A minibinder against a nucleotidyltransferase domain-containing protein

The starting design is a helical minibinder of 68 residues. Its second and third helices, and the loop between them, lie against a mostly helical surface of a nucleotidyltransferase domain-containing protein from unclassified Eubacteriales. All structures and binding effects here are predictions, as none of these binders has been made or tested.

Target sequence: MLSIEDKKKELVKYFEKKSNIIAVWIVGSYGTEYQREDSDVDFAIIFDGDVDLMDELRIGTEITDIIKNENVDIINLKESSLSLQYNAVSDGTTLYERDFIQVSDYIENIYRLYFINKYYIDSYNRDYLYSGYKRGAVKV

Starting design: QLDLDELLKEFEGDEEALEAAYEMLDELEEEFEEIAEENDVDFDFDEFLEEFSEHMVPFFRRRWRRLQ

Predicted complex (target, then binder):
Amino acid sequence: MLSIEDKKKELVKYFEKKSNIIAVWIVGSYGTEYQREDSDVDFAIIFDGDVDLMDELRIGTEITDIIKNENVDIINLKESSLSLQYNAVSDGTTLYERDFIQVSDYIENIYRLYFINKYYIDSYNRDYLYSGYKRGAVKV
Amino acid sequence: QLDLDELLKEFEGDEEALEAAYEMLDELEEEFEEIAEENDVDFDFDEFLEEFSEHMVPFFRRRWRRLQ
């Protein structure tokens, strides 16, 4: 089984030909110390516009043909949880970006949404830990 | 570990770059205040940075490259 490293240039060329792929990260355990030989390679993808299940399956099949490995998962990043989106762009391995400015717009929006939500949650938890009735009870 | 204050020290000695970096921080503040207002979040940017300054370094660096 060939490693994805050996096929990286071929994968990039494949993504460059797809007009509906904006960016691709590798996420999960692949390339980490926890990688198993039978582990899936998770490709987190930002698509341009809507994609259906048929499009995702076709892209997955075409990737398996390139890397010679059937253990490929496609993650439609825009339809994923905000936590998964943040983790992919912050901790994932960048494989492909169609356009730096366009991808930057997506990444910055993910950061803003993630951190404003986390700030809200942290503030809410602080109110419950310090004084159970601070905001919620006062709103009564 | 690197936070935004330490990152800004990389621009010391270049007055134009430092001014541009502070302008970017002002823009970031406005953007977070806007999204906080849109989502009805009681928001203080200084408090936000006390908690998340280190996490904002990658965001700042990417925007900086975007402006080049």
């Amino acid at each position: 089984m060939l490693s994805i490293e050996d096929k990286k240039k071929e994968l990039v060329k494949y993504f460059e030909k797809k007009s509906n792929i904006i960016a691709v990260w590798i996420v999960g355990s692949y390339g980490t110390e926890y990688q198993r030989e039978d582990s899936d390679v998770d490709f987190a993808i930002i698509f341009d516009g809507d994609v259906d299940l048929m499009d995702e399956l076709r892209i997955g099949t075409e990737i398996t043909d390139i890397i010679k490995n059937e253990n490929v998962d496609i993650i439609n990043l825009k339809e994923s949880s905000l936590s998964l989106q943040y983790n992919a762009v912050s901790d994932g391995t960048t494989l492909y970006e169609r356009d730096f400015i366009q991808v930057s717009d997506y990444i910055e929006n993910i950061y803003r949404l993630y951190f404003i939500n986390k700030y809200y949650i942290d503030s809410y938890n602080r109110d419950y830990l310090y004084s159970g009735y601070k905001r919620g009870a006062v709103k009564v | 570990q690197l936070d935004l204050d330490e990152l800004l020290k990389e621009f010391e000695g270049d007055e134009e770059a430092l001014e541009a970096a502070y302008e970017m921080l002002d823009e970031l503040e406005e953007e977070f205040e806007e999204i906080a207002e849109e989502n009805d979040v009681d928001f203080d940017f200084d408090e936000f940075l006390e908690e998340f300054s280190e996490h904002m370094v990658p965001f700042f660096r990417r925007r900086w490259r975007r402006l080049q």

The middle of the interface is hydrophobic. The binder's Phe48, Phe52, His55 and Met56 gather around the target's Phe115, while Val41, Phe43 and the second helix cover the target's Ile116. Binder residues from the loop and the third helix surround the target's Tyr119. Toward the binder's C-terminus the contacts turn polar, with Arg62, Arg63 and Arg66 reaching the target's Glu97, Asp105 and Glu108. Each variant is compared with the parent sequence, meaning the best design so far, and all mutations are in the binder.

The first variant combines F59M and R66K, and it comes out behind in the prediction. In the parent, Phe59 rests against the target's Glu108, Tyr111 and Arg112, whereas methionine touches Tyr111 and Phe115. Lys66 keeps the arginine's salt bridges to the target's Asp105 and Glu108 and adds contact with Ser104. The binder's second helix also rearranges its contacts, with Phe32 and Ile35 leaving the target's Arg112. This variant alone cannot separate the two mutations.

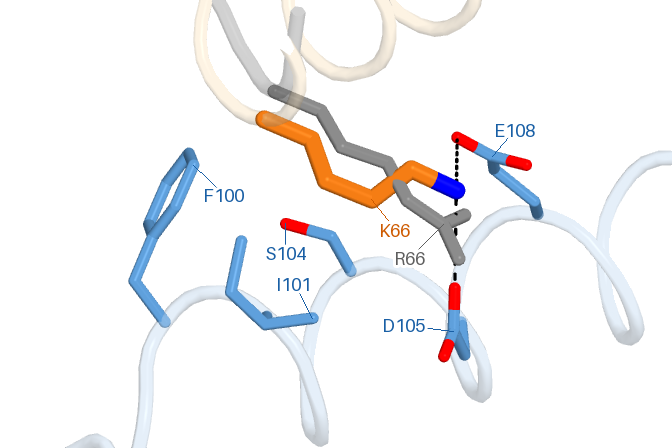
R66K beside the target's Ile101, Ser104, Asp105 and Glu108, with the old side chain in gray, the new one in orange and target residues in blue. In every panel, a dashed line is a polar contact in that particular model; some don't hold up in repeat predictions, and the text doesn't count them.

Pairing M56L with R66K gives a much poorer predicted binder. Leu56 still meets the target's Phe115, as methionine does, and Lys66 again holds both salt bridges. Farther off, the binder's Ile35 loses the target's Arg112 and Leu113, and Ala36 loses Ile116. A branched leucine may seat the helices differently from a flexible methionine, but the contacts at the mutated positions do not explain the drop.

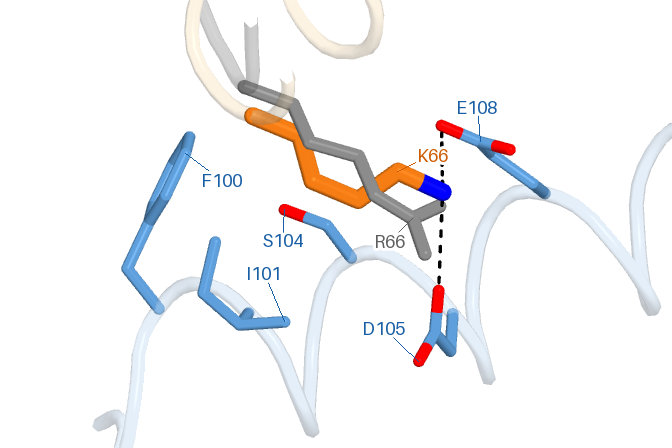
R66K with the target's Phe100, Ile101, Ser104, Asp105 and Glu108.

F59M on its own falls far behind in the prediction. The model finds no reliable placement for the binder, which suggests that the broad, rigid ring of Phe59 matters where it meets the target's Tyr111 and the stems of Glu108 and Arg112. Since the same mutation costs less alongside R66K, the lysine appears to soften the loss in that setting.

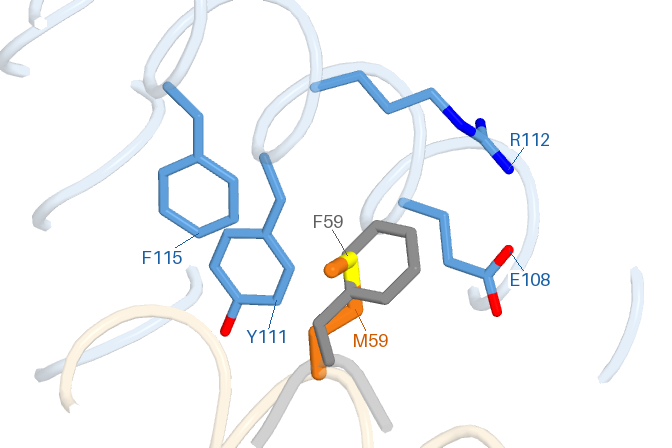
F59M among the target's Glu108, Tyr111, Arg112 and Phe115.

With E31R and F32M together, the variant is a far poorer predicted binder, and its position on the target is uncertain. Both original residues engage the target's Arg112, Glu31 through a salt bridge and Phe32 through packing. Placing a positive charge beside that arginine while removing the neighboring ring plausibly harms both interactions, though their shares are unknown.

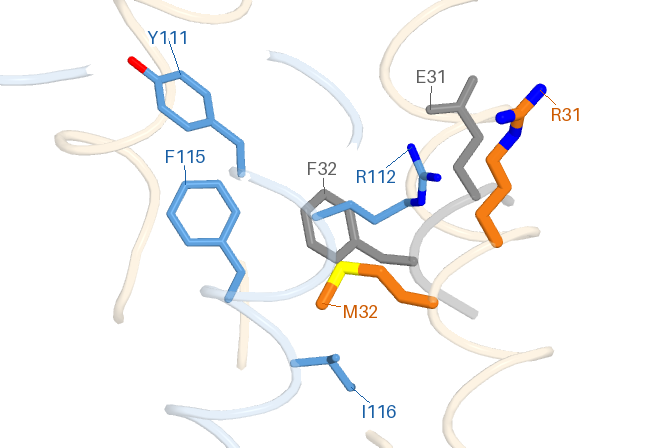
E31R and F32M near the target's Tyr111, Arg112, Phe115 and Ile116.

E31Y with R66F also comes out well behind in the prediction. No dependable complex emerges. The parent uses Glu31 to pair with the target's Arg112, and Arg66 to pair with Asp105 and Glu108. Neutral aromatic rings cannot form these salt bridges, so the likely cost is lost charge pairing at two separate sites.

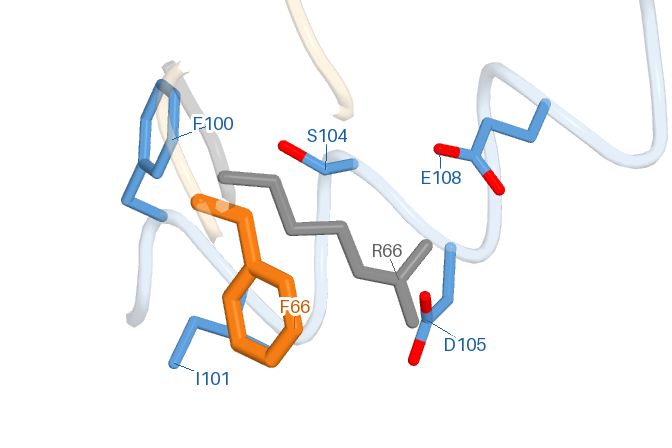
R66F with the target's Ile101, Ser104, Asp105 and Glu108.

The single mutation R62L makes a poorer predicted binder. Arg62 forms a salt bridge with the target's Glu97 and hydrogen bonds to Ser104 and the backbone of Phe100, while also packing against Phe100, Ser104 and Ile107. Leucine preserves the packing and touches Glu108, but supplies none of the polar bonds. The binder's Arg66 picks up a hydrogen bond to Ser104, apparently too little to compensate. This site seems to suit both the greasy stem and the charged tip of arginine.

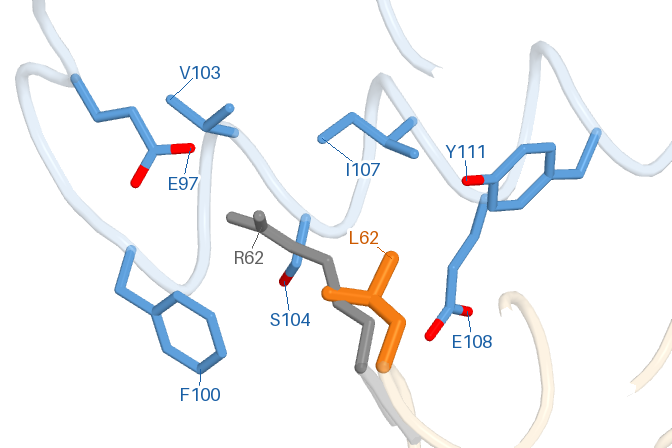
R62L among the target's Glu97, Phe100, Ser104, Ile107 and Glu108.

H55D comes out ahead in the prediction. Aspartate lies against the target's Phe115 just as histidine does, and the only new contact is between the binder's Arg66 and the target's Ser104. These contacts do not account for the gain. A small acidic residue may suit a spot near the target's Lys118, although no salt bridge appears here. This variant becomes the parent sequence, and Asp55 is carried forward.

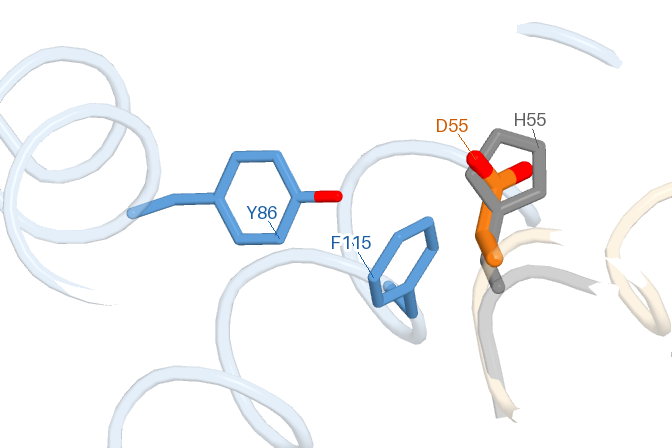
H55D beside the target's Tyr86 and Phe115.

Adding I35Y and R65W to the new parent yields a poorer predicted binder. Tyr35 touches the same target residues as isoleucine, namely Arg112, Leu113 and Ile116, and Trp65 takes over the arginine's contact with Phe100. The binder's Phe32 gains contact with Ile116. The larger rings find no new partners, so their bulk may be unhelpful, but the contacts give no clear cause.

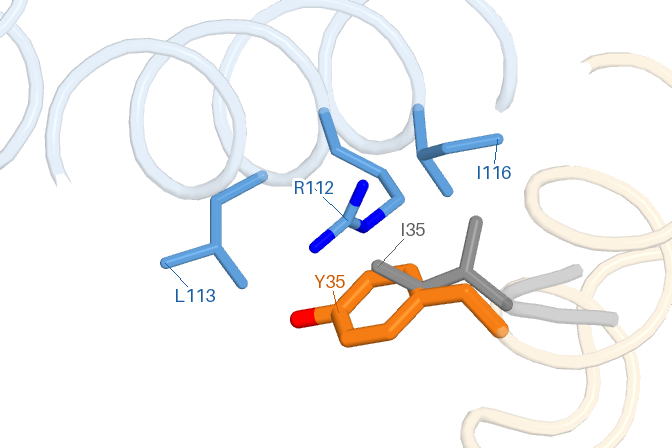
I35Y against the target's Arg112, Leu113 and Ile116.

The variant carrying F48I and R66K lands far behind in the prediction. Phe48 spans the target's Phe115 and Tyr119, while the shorter isoleucine reaches only Tyr119. The salt bridge from the binder's Glu47 to the target's Arg126 also disappears. Lys66 retains its acidic partners but lacks the contact with Ser104 that arginine makes in this parent. Thinner packing around Phe115 is the likelier cause, though F48I is not tried alone.

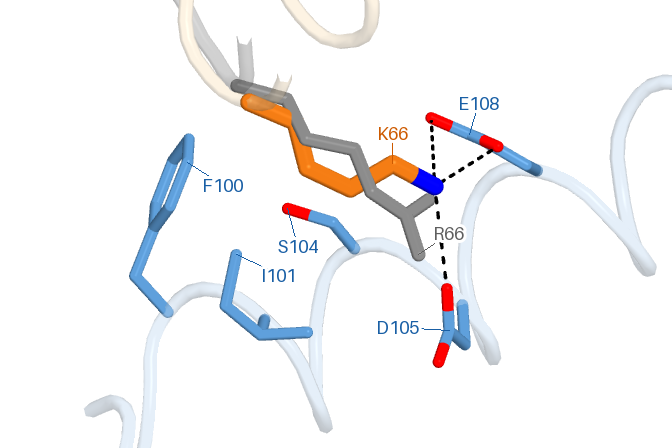
R66K near the target's Phe100, Ile101, Ser104, Asp105 and Glu108.

R62K and R63W together produce a much poorer predicted binder, which the model cannot place with confidence. Lysine keeps the charge at position 62 but has less reach and fewer hydrogen-bond donors for the target's Glu97, Phe100 and Ser104. Tryptophan removes a positive charge close to the target's Arg112, but also gives up the salt bridge from Arg63 to Glu108. Either change could be responsible.

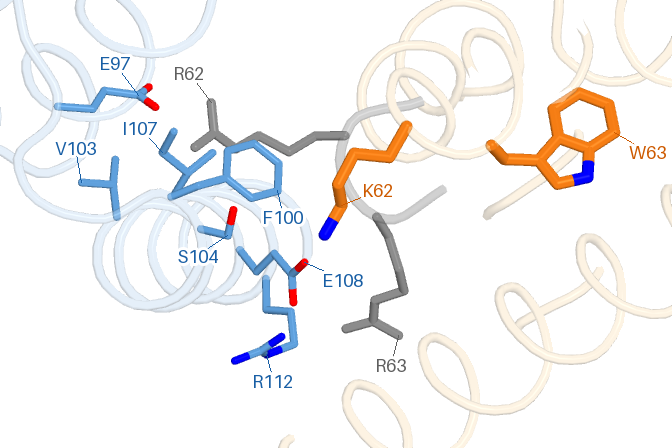
R62K and R63W laid onto the parent's pose, with the target's Glu97, Phe100, Ser104, Glu108 and Arg112.

Combining F48H with F52M puts the variant far behind in the prediction. Both phenylalanines pack against the target's Phe115 and Tyr119, and Phe52 also meets Lys118. Their replacements keep only Tyr119. The binder shifts, with Phe32 and Ile35 moving from the target's Arg112 toward Tyr120. The two rings thus appear to help fix the binder's position along the target helix.

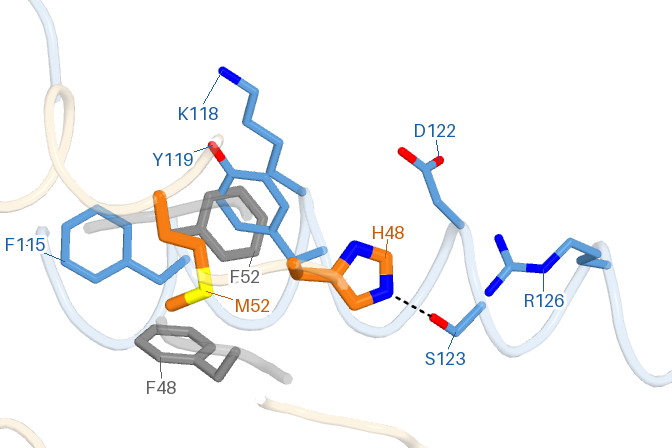
F48H and F52M beside the target's Phe115, Lys118, Tyr119 and Asp122.

R63P is a far poorer predicted binder. No trustworthy binding geometry results. Proline cannot replace the arginine's salt bridge to the target's Glu108, and it lacks the backbone hydrogen that a helix needs. It may therefore also distort the stretch that presents the binder's Arg62 and Arg66.

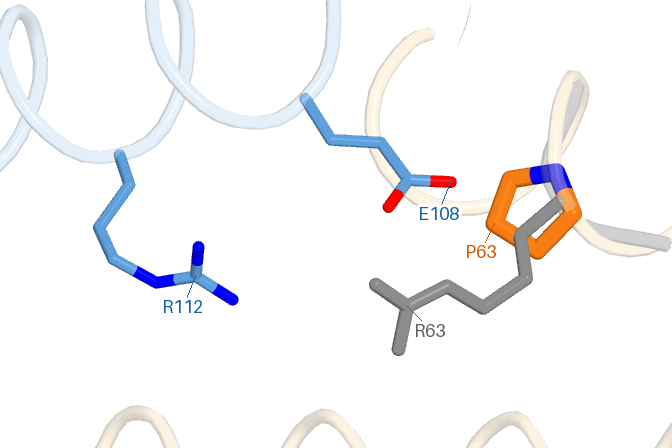
R63P near the target's Glu108 and Arg112.

The mutations F48Y and F52Y together come out a long way behind in the prediction. Tyr48 keeps contact with the target's Phe115 and Tyr119. Tyr52 loses both, staying on Lys118 and forming a hydrogen bond to Asp122. The binder's Asp55 gains a salt bridge to Lys118, but Ile35, Ala36 and Val41 each give up hydrophobic contact. The new polar bonds seem a poor trade for the lost packing.

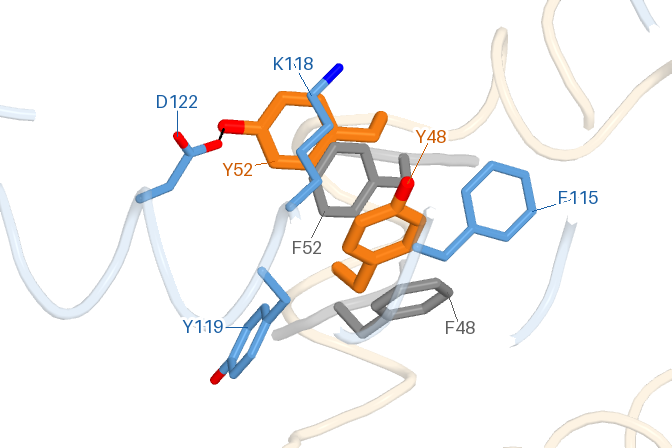
F48Y and F52Y with the target's Phe115, Lys118, Tyr119 and Asp122.

D44W with D55L gives a markedly poorer predicted binder. Trp44 keeps the hydrogen bond to the target's Tyr119, which comes from the backbone, and its ring adds no contact. Leu55 touches the target's Tyr86 and Lys118 as well as Phe115, and its backbone bonds to Tyr86. Meanwhile the binder's Phe52 loses Phe115. Leucine may draw the helix away from its central packing, or losing Asp44 may unsettle the loop leading into that helix.

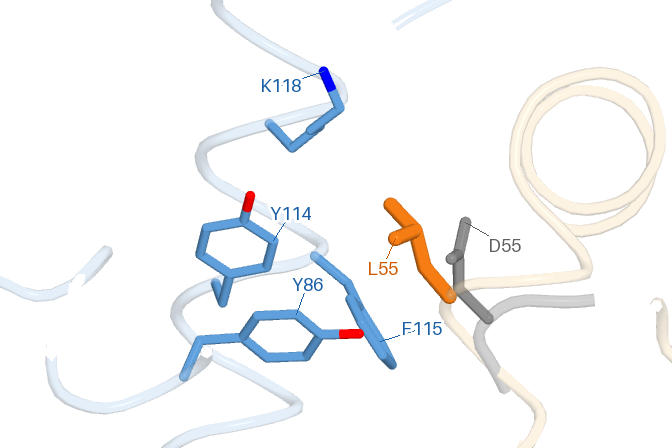
D55L among the target's Tyr86, Tyr114, Phe115 and Lys118.

By itself, F52L drops far behind in the prediction. Leucine still reaches the target's Phe115 and Lys118 but misses Tyr119. The binder gains contacts with the target's Tyr86 and Ser90, while its Ile35 and Ala36 lose their hold around Arg112, Leu113 and Ile116. Hydrophobicity alone seems insufficient at position 52, where phenylalanine can touch both of the target's rings at once.

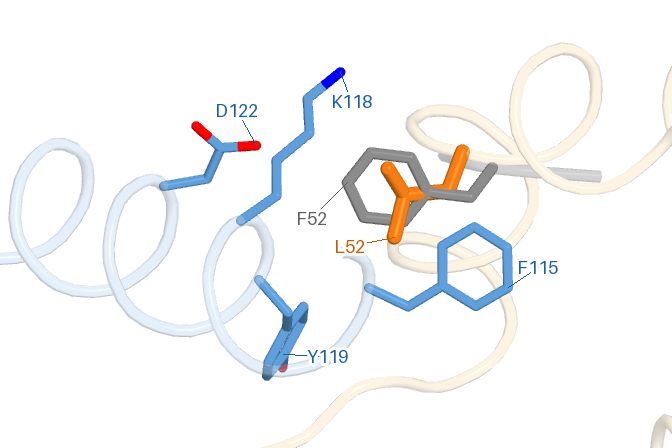
F52L against the target's Phe115, Lys118, Tyr119 and Asp122.

F43E makes a much poorer predicted binder, with no convincing fit to the target. In the parent, Phe43 extends from the loop onto the target's Ile116 and Tyr119. Glutamate would put a charge into this hydrophobic patch, and could also weaken the binder's own core.

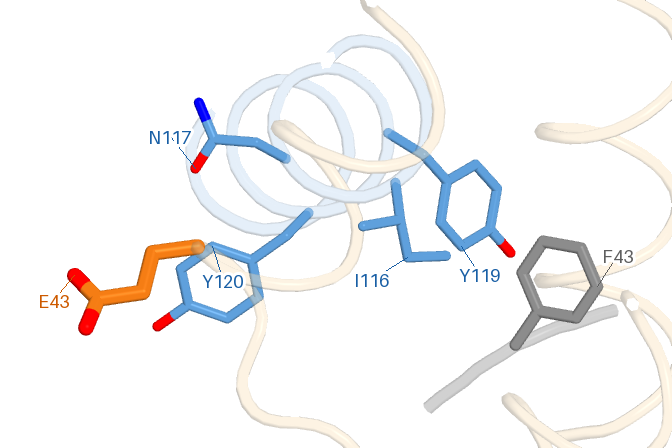
F43E laid onto the parent's pose, with the target's Ile116, Asn117, Tyr119 and Tyr120.

F52V likewise comes out far behind in the prediction. Like leucine, valine keeps the target's Phe115 and Lys118 and loses Tyr119. The binder's Glu51 now touches Tyr119, but Glu31 loses its salt bridge to the target's Arg112, and Ile35 and Ala36 lose packing. This supports the inference that position 52 needs the reach of the phenyl ring.

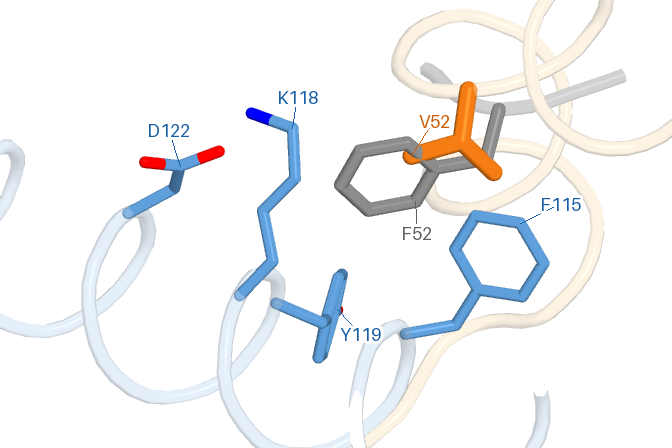
F52V beside the target's Phe115, Lys118, Tyr119 and Asp122.

A variant with E47L and R62K is a far poorer predicted binder. Leu47 only grazes the target's Tyr119, without the glutamate's hydrogen bond to that residue or its salt bridge to Arg126. Lys62 merely brushes the target's Val89, abandoning the arginine's network around Glu97, Phe100 and Ser104, and the binder's Arg65 leaves Phe100. Polar anchors are lost at both ends of the third helix, and either may contribute.

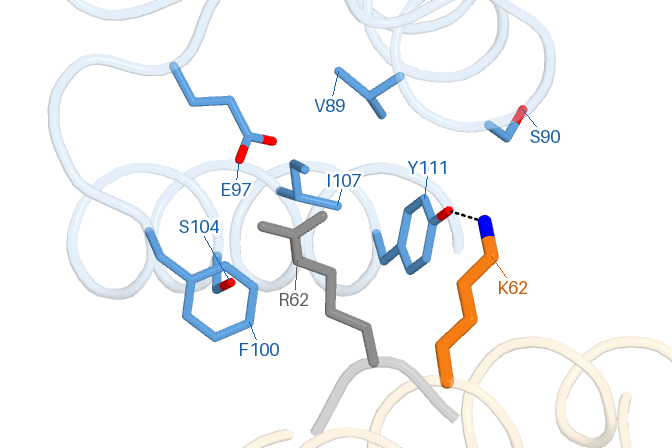
R62K with the target's Val89, Glu97, Phe100, Ser104 and Ile107.

Together, I35V and R66K come out ahead in the prediction. The smaller Val35 stays on the target's Arg112 and Ile116 and releases Leu113, while the binder's Phe32 gains contact with Ile116. Lys66 reproduces the arginine's packing and its salt bridges to the target's Asp105 and Glu108. Valine may let the second helix settle more comfortably, but the new Phe32 contact also occurs in losing variants and cannot explain the gain by itself. Neither mutation can be credited alone, and both are kept.

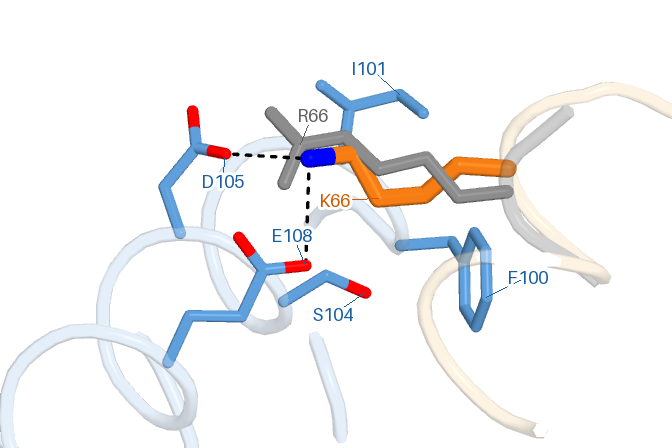
R66K against the target's Phe100, Ile101, Ser104, Asp105 and Glu108.

The best design overall carries I35V, H55D and R66K. It is a far better predicted binder than the starting design, and its interface is modelled with confidence.

Final design: QLDLDELLKEFEGDEEALEAAYEMLDELEEEFEEVAEENDVDFDFDEFLEEFSEDMVPFFRRRWRKLQ

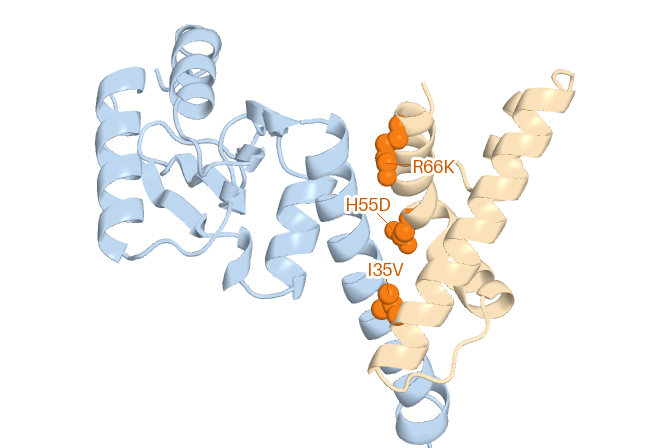
The whole final complex, with the target in pale blue, the binder in pale orange and the side chains changed by I35V, H55D and R66K as orange spheres.

For this target, the predictions favor a hydrophobic center built around its Phe115, Ile116 and Tyr119. Phenylalanine is preferred at binder positions 43, 52 and 59, and probably at 48, which changes only in paired mutations. Phe32 and Met56 are worth keeping on similarly indirect evidence. Small residues suit the margins, with aspartate at 55 and, in combination with Lys66, valine at 35.

Around that center, the predictions favor complementary charges: binder Glu31 for the target's Arg112, Glu47 for Arg126, Arg62 for Glu97 and Ser104, Arg63 for Glu108, and a positive residue at 66 for Asp105 and Glu108. They disfavor shrinking the central rings or making them polar, putting charge in the hydrophobic loop contact, introducing proline into the third helix, and trading salt bridges for hydrophobic bulk.